The binder covers a surface of the DUF3783 domain-containing protein from Eubacteriales that is made of one exposed helix face, the strand that follows it and the end of a neighbouring helix. Nonpolar side chains run along the helix face, with lysines and arginines around the margins.

Target sequence: MFLFPIRVTVRGTEKKKEIIMRESILLMNFKDKKQLKGIQMTAFLLKLKIRMVEEKDFLQPLGYLAGVEGIEPSDEVFQGEAPEHEILVFAGVPDAKLQRMLAEMRKNGIKKVDHKAILTPTNVHWNTIELYEELDKEHQAIKKGQQAHEGSSPEENA

Starting binder, a 65-residue minibinder: NIDEEIDEENRKIYKEFYKEFQELIKKYGDFSEILESSGGPSSSFIIRFLKRLEEYFAELEEEEQ

The two are predicted to dock like this:
Amino acid sequence: MFLFPIRVTVRGTEKKKEIIMRESILLMNFKDKKQLKGIQMTAFLLKLKIRMVEEKDFLQPLGYLAGVEGIEPSDEVFQGEAPEHEILVFAGVPDAKLQRMLAEMRKNGIKKVDHKAILTPTNVHWNTIELYEELDKEHQAIKKGQQAHEGSSPEENA
Amino acid sequence: NIDEEIDEENRKIYKEFYKEFQELIKKYGDFSEILESSGGPSSSFIIRFLKRLEEYFAELEEEEQ
């Protein structure tokens, strides 16, 4: 049984439904075919649906791409340069299954994805580009964790 | 709708896996028994995937009858 934290309140239209967001992953910008195939095999075994997000859809709200009810699509088509790194988003996935997927990937030698997220009320309306910028900022901040000398470095605390 | 788009996309993904594995079996024989007897973690992963994949398409064929 699951009712998970991705239940987004749509202003003025919140419905109390028995409809549960299907457990899925969104995959963006995967260029390593071996890595992608391994993720697809793992997702299949864990009964996770896969949404392959194409570059043209990088300006769509993440919730729309994942099938969250009540989120309108954007009319914009992404024509810019794709983010440098691949992105994995867990949508409606219980924490235990999320951890199991990551453990299976590591155990089976599947290349690690550094830019990962869980779909949340905070990011459900973000697009892929906005998500990537936040994930990369967090990734860079972790790499700069050794700037404790300054005590309150913006890079460390941001 | 989005759920149907996702379902069709997933069927295409795993149909490609299924096709590739069937081609390998035709060429080299059914290696699933050899992998099963090996008992290692990697063979367990592949065997579980292949078994589930076969069940998936068997169910789809029954629905098309």
């Amino acid at each position: 049984m699951f009712l998970f934290p991705i239940r987004v309140t749509v202003r003025g239209t919140e419905k109390k439904k028995e409809i549960i967001m299907r457990e899925s992953i969104l995959l963006m910008n995967f260029k390593d075919k071996k890595q992608l195939k391994g993720i697809q095999m793992t997702a299949f075994l864990l009964k996770l649906k896969i949404r392959m997000v194409e570059e043209k859809d990088f300006l769509q709200p993440l919730g729309y791409l994942a099938g969250v009810e009540g989120i309108e699509p954007s009319d914009e088509v992404f024509q810019g340069e794709a983010p440098e790194h691949e992105i994995l988003v867990f949508a409606g996935v219980p924490d235990a299954k999320l951890q199991r997927m990551l453990a299976e990937m590591r155990k089976n030698g599947i290349k690690k994805v550094d830019h990962k997220a869980i779909l949340t009320p905070t990011n459900v309306h973000w697009n892929t580009i906005e998500l990537y910028e936040e994930l990369d900022k967090e990734h860079q901040a972790i790499k700069k964790g050794q700037q404790a000398h300054e005590g309150s470095s913006p890079e460390e605390n941001a | 709708n989005i759920d149907e788009e996702i379902d069709e996309e997933n069927r295409k993904i795993y149909k490609e896996f299924y096709k590739e594995f069937q081609e390998l079996i035709k060429k080299y024989g059914d290696f699933s028994e050899i992998l099963e007897s090996s008992g290692g973690p990697s063979s367990s992963f592949i065997i579980r995937f292949l078994k589930r994949l076969e069940e998936y398409f068997a169910e789809l064929e029954e629905e098309e009858q």

All structures and outcomes described here are computed, and none has been measured.

At the start, the binder's first helix lies against the target's strand, from Lys49 to Met52, and reaches across to its Gln40 and Phe44. The binder's third helix covers the target's Met41, Phe44 and Leu45, while the second helix and the loop after it make little contact. Each design is built on the best so far, called the working design, and compared with it.

The first design combines E9I in helix 1 with R52Y in helix 3, and is predicted to be strongly deleterious. The binder's Glu9 had hydrogen bonded to the backbone of the target's Met52, which an isoleucine side chain cannot do. Its Arg52 had rested on the target's Phe44 and Lys47, despite sharing the lysine's charge. The new design has no reliable modelled placement, so neither change can be singled out, and both are dropped.

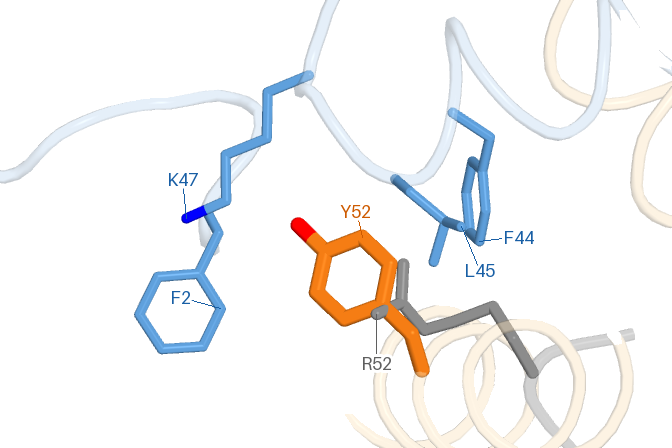
R52Y beside the target's Phe2, Phe44, Leu45 and Lys47, with the old side chain gray, the new one orange and target residues blue. Only one of the repeated predictions is pictured each time, with dashes for its possible hydrogen bonds; the discussion ignores those that don't recur across predictions.

I34L, in helix 2, is predicted to be neutral. Neither isomer makes a lasting contact with the target, which probably explains the indifference. The working design keeps isoleucine.

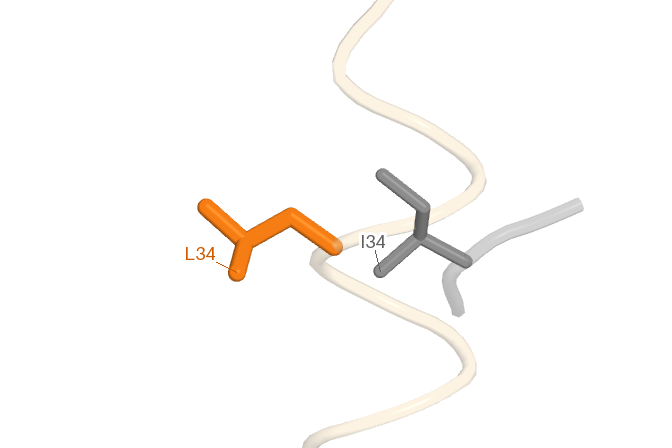
I34L, with no target residue near enough to be drawn.

With F45Y and F49V, both in helix 3, the modelled interaction gets weaker. The binder's Phe45 had lain against the target's Met41, Thr42, Leu45 and Asn108. Tyrosine keeps most of this packing and adds hydrogen bonds to the target's Thr42 and Gly38 backbone. At binder position 49, however, phenylalanine had spanned the target's Met41, Phe44 and Leu45, and valine reaches only Met41. The lost nonpolar cover may outweigh the new bonds, although the tyrosine could carry a cost of its own. Both phenylalanines stay.

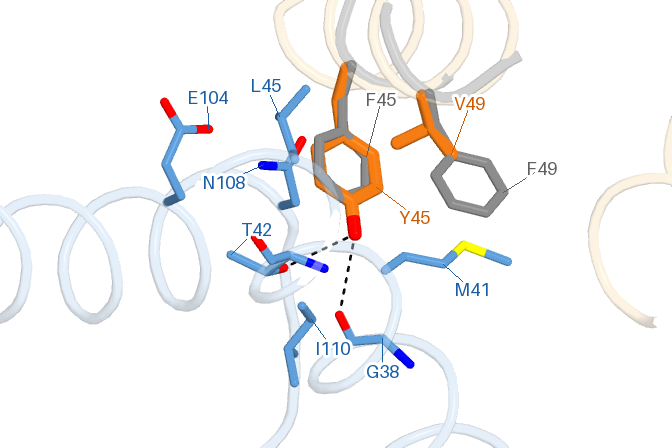
F45Y and F49V among the target's Gly38, Met41, Thr42, Leu45 and Asn108.

F17M in helix 1, together with P41I in the loop before helix 3, is predicted to be beneficial. Methionine meets the same target residues as phenylalanine did: Lys37, Gln40 and Met41. Proline had only grazed the target's Asn108, whereas isoleucine settles against the target's Ile110, and the binder's neighbouring Ser42 now packs on Asn108 and shares a backbone hydrogen bond with it. The new contacts suggest a better seated loop, but the changes are not tested separately. Both enter the working design.

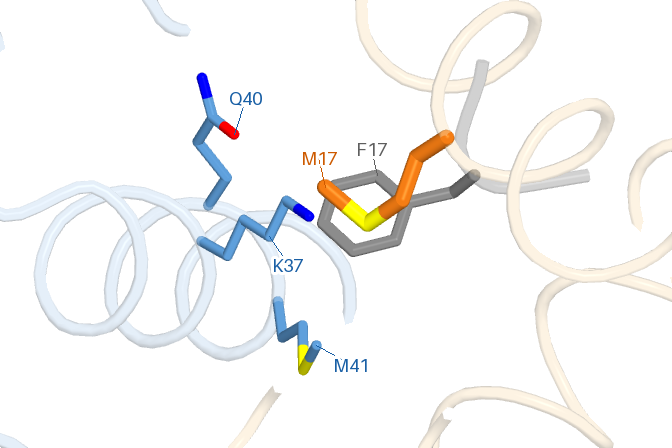
F17M beside the target's Lys37, Gln40 and Met41.

The next change is S38M, at the end of helix 2, and the modelled interaction gets stronger. Serine had scarcely reached the target's Lys34. Methionine lies against the target's Lys34, Lys37 and Met41, and the backbone of the binder's Gly39 gains a hydrogen bond to Lys34. Lysine is charged only at its tip, so its hydrocarbon stem can plausibly serve as a packing surface for a long nonpolar side chain. The methionine is carried forward.

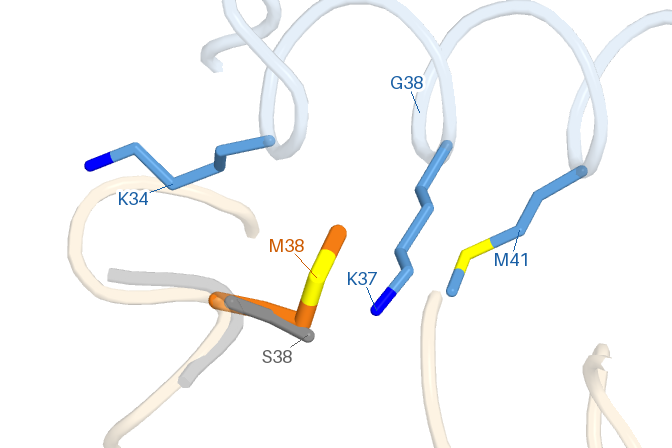
S38M with the target's Lys34, Lys37, Gly38 and Met41.

For N10A and Y14F, a turn apart in helix 1, the predicted effect is strongly deleterious. The binder's Asn10 had packed against the target's Lys49 and Ile50 and hydrogen bonded to the Ile50 backbone, while alanine holds no steady contact. Phenylalanine preserves the packing of the binder's Tyr14 on the target's Gln40 and Phe44, and adds Ile50, but lacks the hydroxyl that bonded to the Gln40 and Phe44 backbone. Such bonds probably fix the helix in register, though the share of each residue is unknown. Neither change is kept.

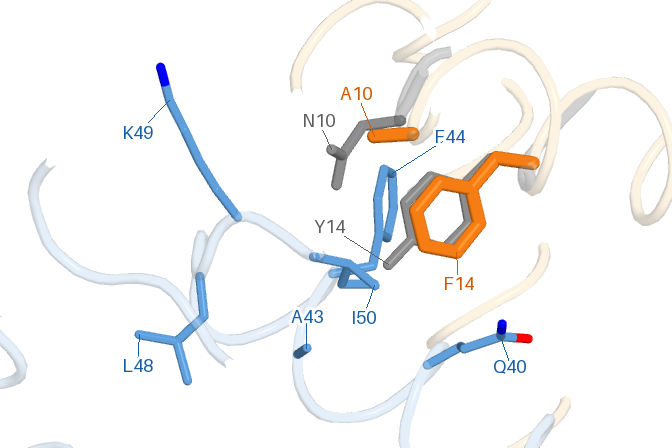
N10A and Y14F near the target's Gln40, Phe44, Lys49 and Ile50.

I41V shortens the loop side chain by one carbon and is predicted to be deleterious. In the working design, isoleucine touches the target's Lys34 and Ile110, whereas valine meets Asn108 instead. The binder's Met38 and Gly39 also lose their hold on the target's Lys34, and its Ser42 loses the backbone bond to Asn108. Isoleucine therefore appears to position the whole loop, and it remains.

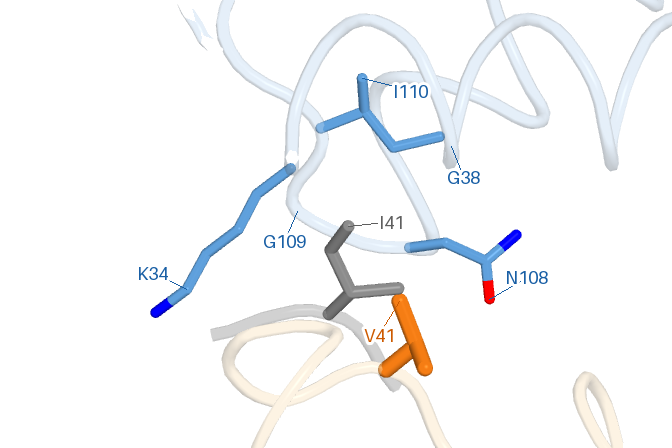
I41V with the target's Lys34, Asn108, Gly109 and Ile110.

When Y14L in helix 1 is paired with L53F in helix 3, the modelled interaction weakens. Leucine at binder position 14 still touches the target's Phe44, but gives up the packing on Gln40 and the hydrogen bonds to the target's backbone. Phenylalanine at binder position 53 finds only Phe44, as leucine did, so its bulk brings no new partner. The binder's Asn10 and Ile13 lose some packing on the target's strand as well. Either change could be responsible, and the pair is set aside.

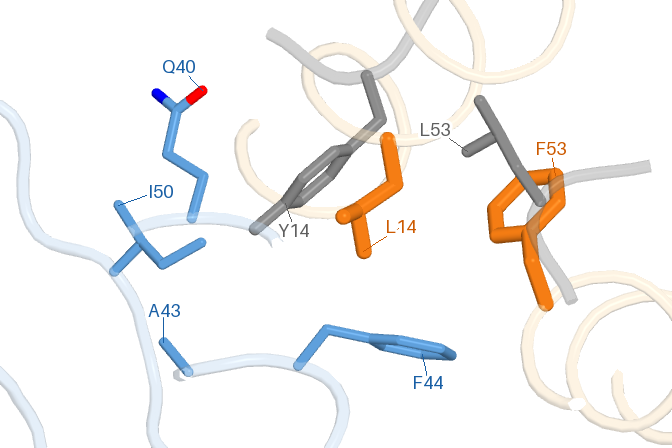
Y14L and L53F beside the target's Gln40, Ala43, Phe44 and Ile50.

G39E, in the loop, leaves the modelled interaction essentially unchanged. The hydrogen bond from this position to the target's Lys34 uses the binder's backbone, so it survives the substitution. Glutamate forms no salt bridge with the lysine, and glycine is retained.

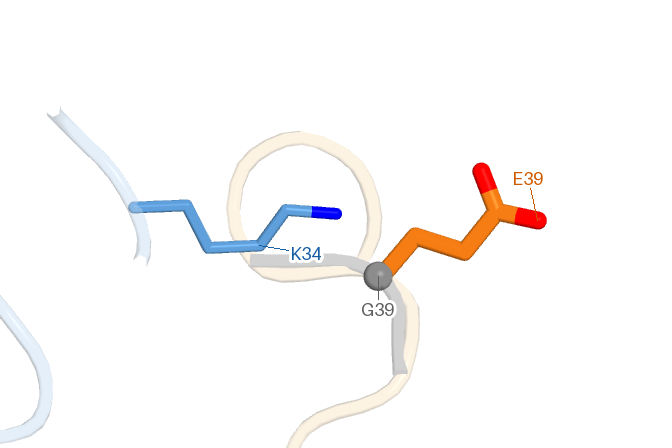
G39E next to the target's Lys34.

D3E in helix 1 and E62K in helix 3 are together predicted to be neutral. The binder's Asp3 had formed a salt bridge with the target's Arg22, and the longer glutamate keeps only the packing. Binder position 62 has no stable contact with either charge. An exposed ion pair competes with water, which may be why its loss matters little. The working design stays as it is.

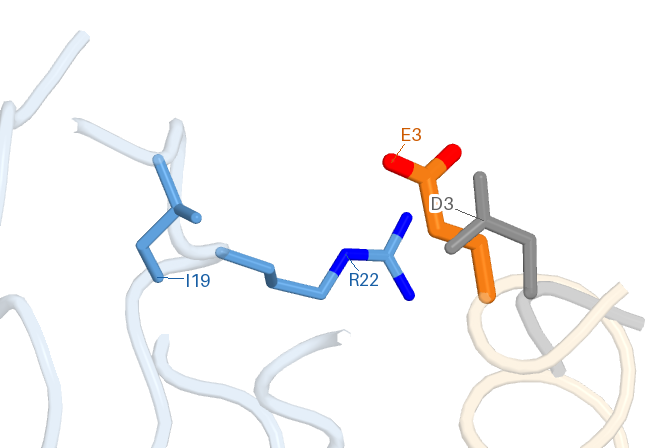
D3E near the target's Ile19 and Arg22.

Combining I41L in the loop with R52L in helix 3 is predicted to be deleterious. Leucine at binder position 41 keeps the target's Ile110 but trades Lys34 for Gly109, and the binder's Met38 slips off the target's Lys34 and Met41. At binder position 52, leucine touches the target's Leu45 just as arginine does in the working design. The altered contacts suggest that the branching of the loop side chain matters, though a cost from R52L cannot be excluded. Both changes are discarded.

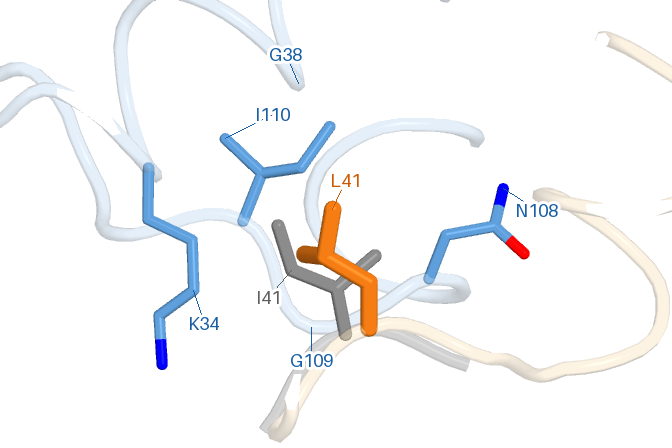
I41L with the target's Lys34, Asn108, Gly109 and Ile110.

F45N and Y56N put small amides in place of aromatic rings in helix 3, and the modelled interaction becomes much weaker. The binder's Phe45 had filled the space among the target's Met41, Thr42, Leu45, Asn108 and Ile110, and its Tyr56 had leaned on the target's Phe44. Each asparagine merely brushes the surface, and the binder's Met38 and Gly39 lose the target's Lys34. Short polar groups seem ill suited to covering this largely nonpolar face, so the rings stay.

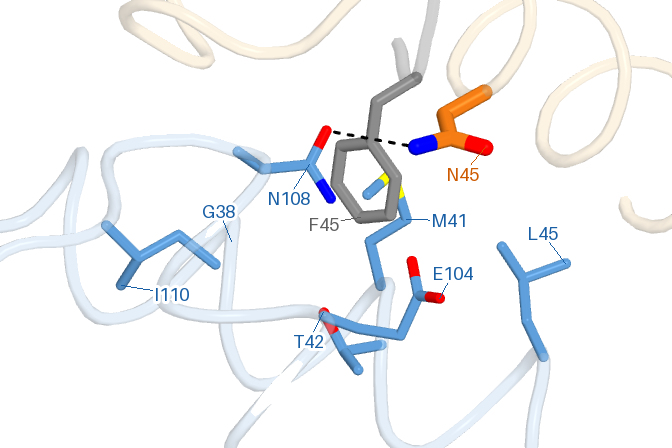
F45N among the target's Met41, Thr42, Leu45, Asn108 and Ile110.

The predicted effect of D7A, in helix 1, is neutral. Aspartate had formed salt bridges with the target's Arg22 and Lys49, and alanine makes no persistent contact. As at binder position 3, charge pairing on this edge seems to contribute little, and alanine's preference for helices may offset some loss. The working design retains aspartate.

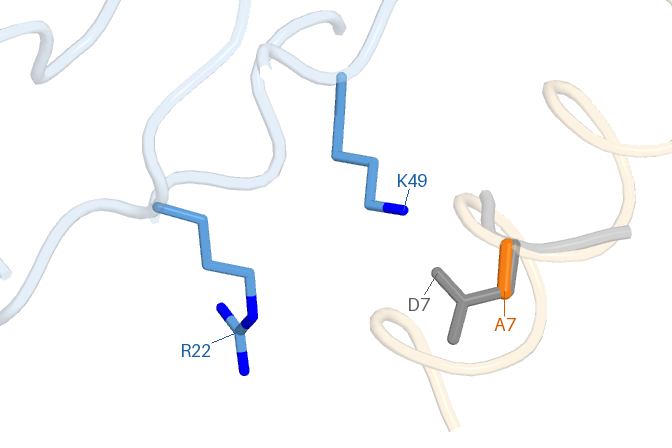
D7A beside the target's Arg22 and Lys49.

The adjacent loop changes G40A and I41E are predicted to be strongly deleterious. The binder's Gly40 had lightly touched the target's Asn108 and Gly109, and its Ile41 had packed on the target's Lys34 and Ile110. Neither replacement stays in contact, and the flanking hydrogen bonds to Lys34 and Asn108 disappear. A carboxylate is a poor partner for the target's Ile110, and alanine may also resist a turn that glycine allows. Neither is adopted.

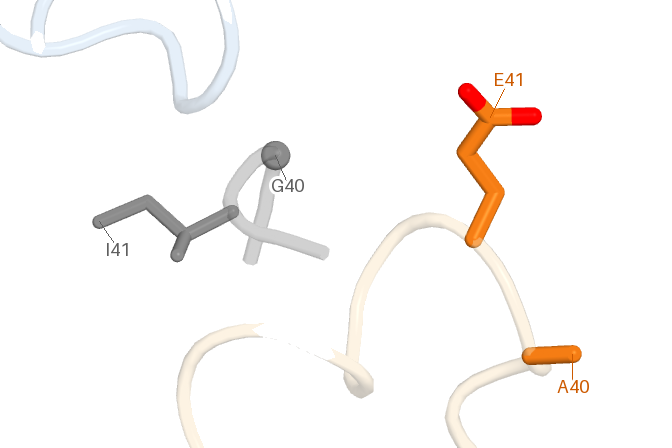
G40A and I41E, with the old binder laid onto the new pose and no target residue near enough to be drawn.

With L53Y alone, in helix 3, the modelled interaction gets much weaker. Tyrosine touches the target's Phe44 as leucine did, so the local contacts do not explain the size of the effect. Farther away, the binder's Asn10 loses the target's Lys49, and its Met38 loses the target's Lys34 and Met41. The larger ring may shift how the binder sits. Leucine stays.

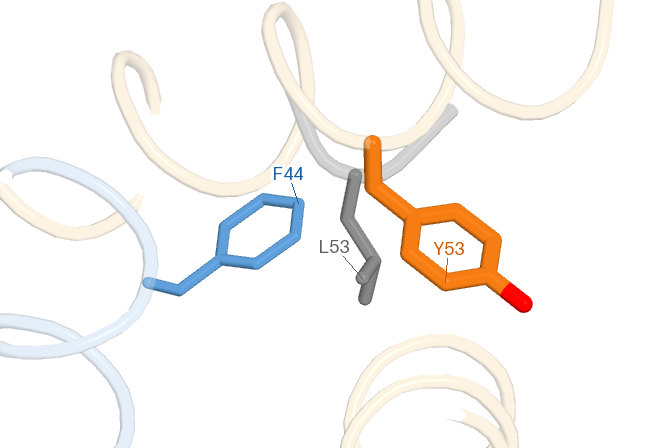
L53Y against the target's Phe44.

I13A in helix 1 with L53M in helix 3 is predicted to be deleterious. The binder's Ile13 had bridged the target's Gln40 and Ile50, which alanine is too short to do. Methionine keeps the contact with the target's Phe44. The space left by isoleucine is a plausible cause, but every design that replaces the binder's Leu53 has fared worse, so methionine may contribute. Neither change is carried forward.

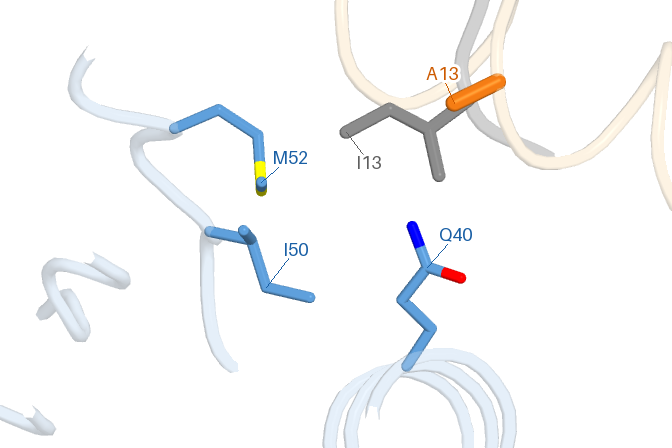
I13A near the target's Gln40, Ile50 and Met52.

The best design overall carries F17M, S38M and P41I. It is predicted to bind much better than the starting design, and its interface is modelled with confidence.

Final binder: NIDEEIDEENRKIYKEMYKEFQELIKKYGDFSEILESMGGISSSFIIRFLKRLEEYFAELEEEEQ

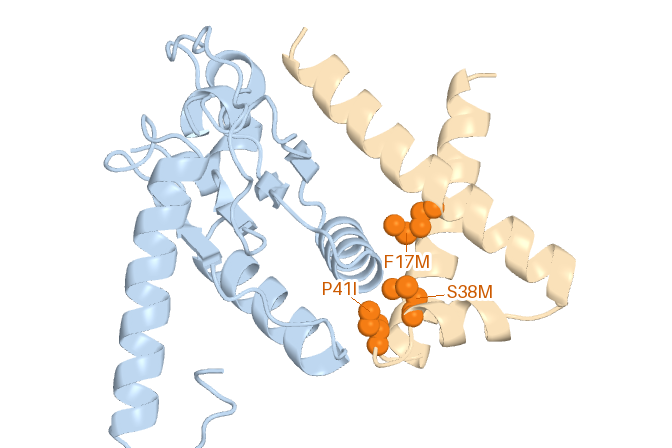
The final complex, with the target pale blue, the binder pale orange and the side chains that differ from the start as orange spheres.

The predictions favor a binder that covers the target's Met41, Phe44 and Leu45 with nonpolar side chains: phenylalanines at binder positions 45 and 49, leucine at 53 and tyrosine at 56. Along helix 1 they favor Asn10 and Tyr14, which hydrogen bond to the target's backbone, with Ile13 packed between them and probably Glu9 bonding to the target's strand. Much of this evidence comes from paired changes, so individual contributions remain uncertain. At the other end of the interface, they favor methionine at binder position 38 against the target's Lys34, Lys37 and Met41, and isoleucine at 41 against the target's Ile110.

The predictions argue against shrinking the nonpolar anchors or making them polar, removing the groups that bond to the target's backbone, putting an aromatic ring at binder position 53, or replacing the binder's Ile41, even with valine. The salt bridges from binder positions 3 and 7 each appear dispensable, and positions 34, 39 and 62 tolerate the changes tried.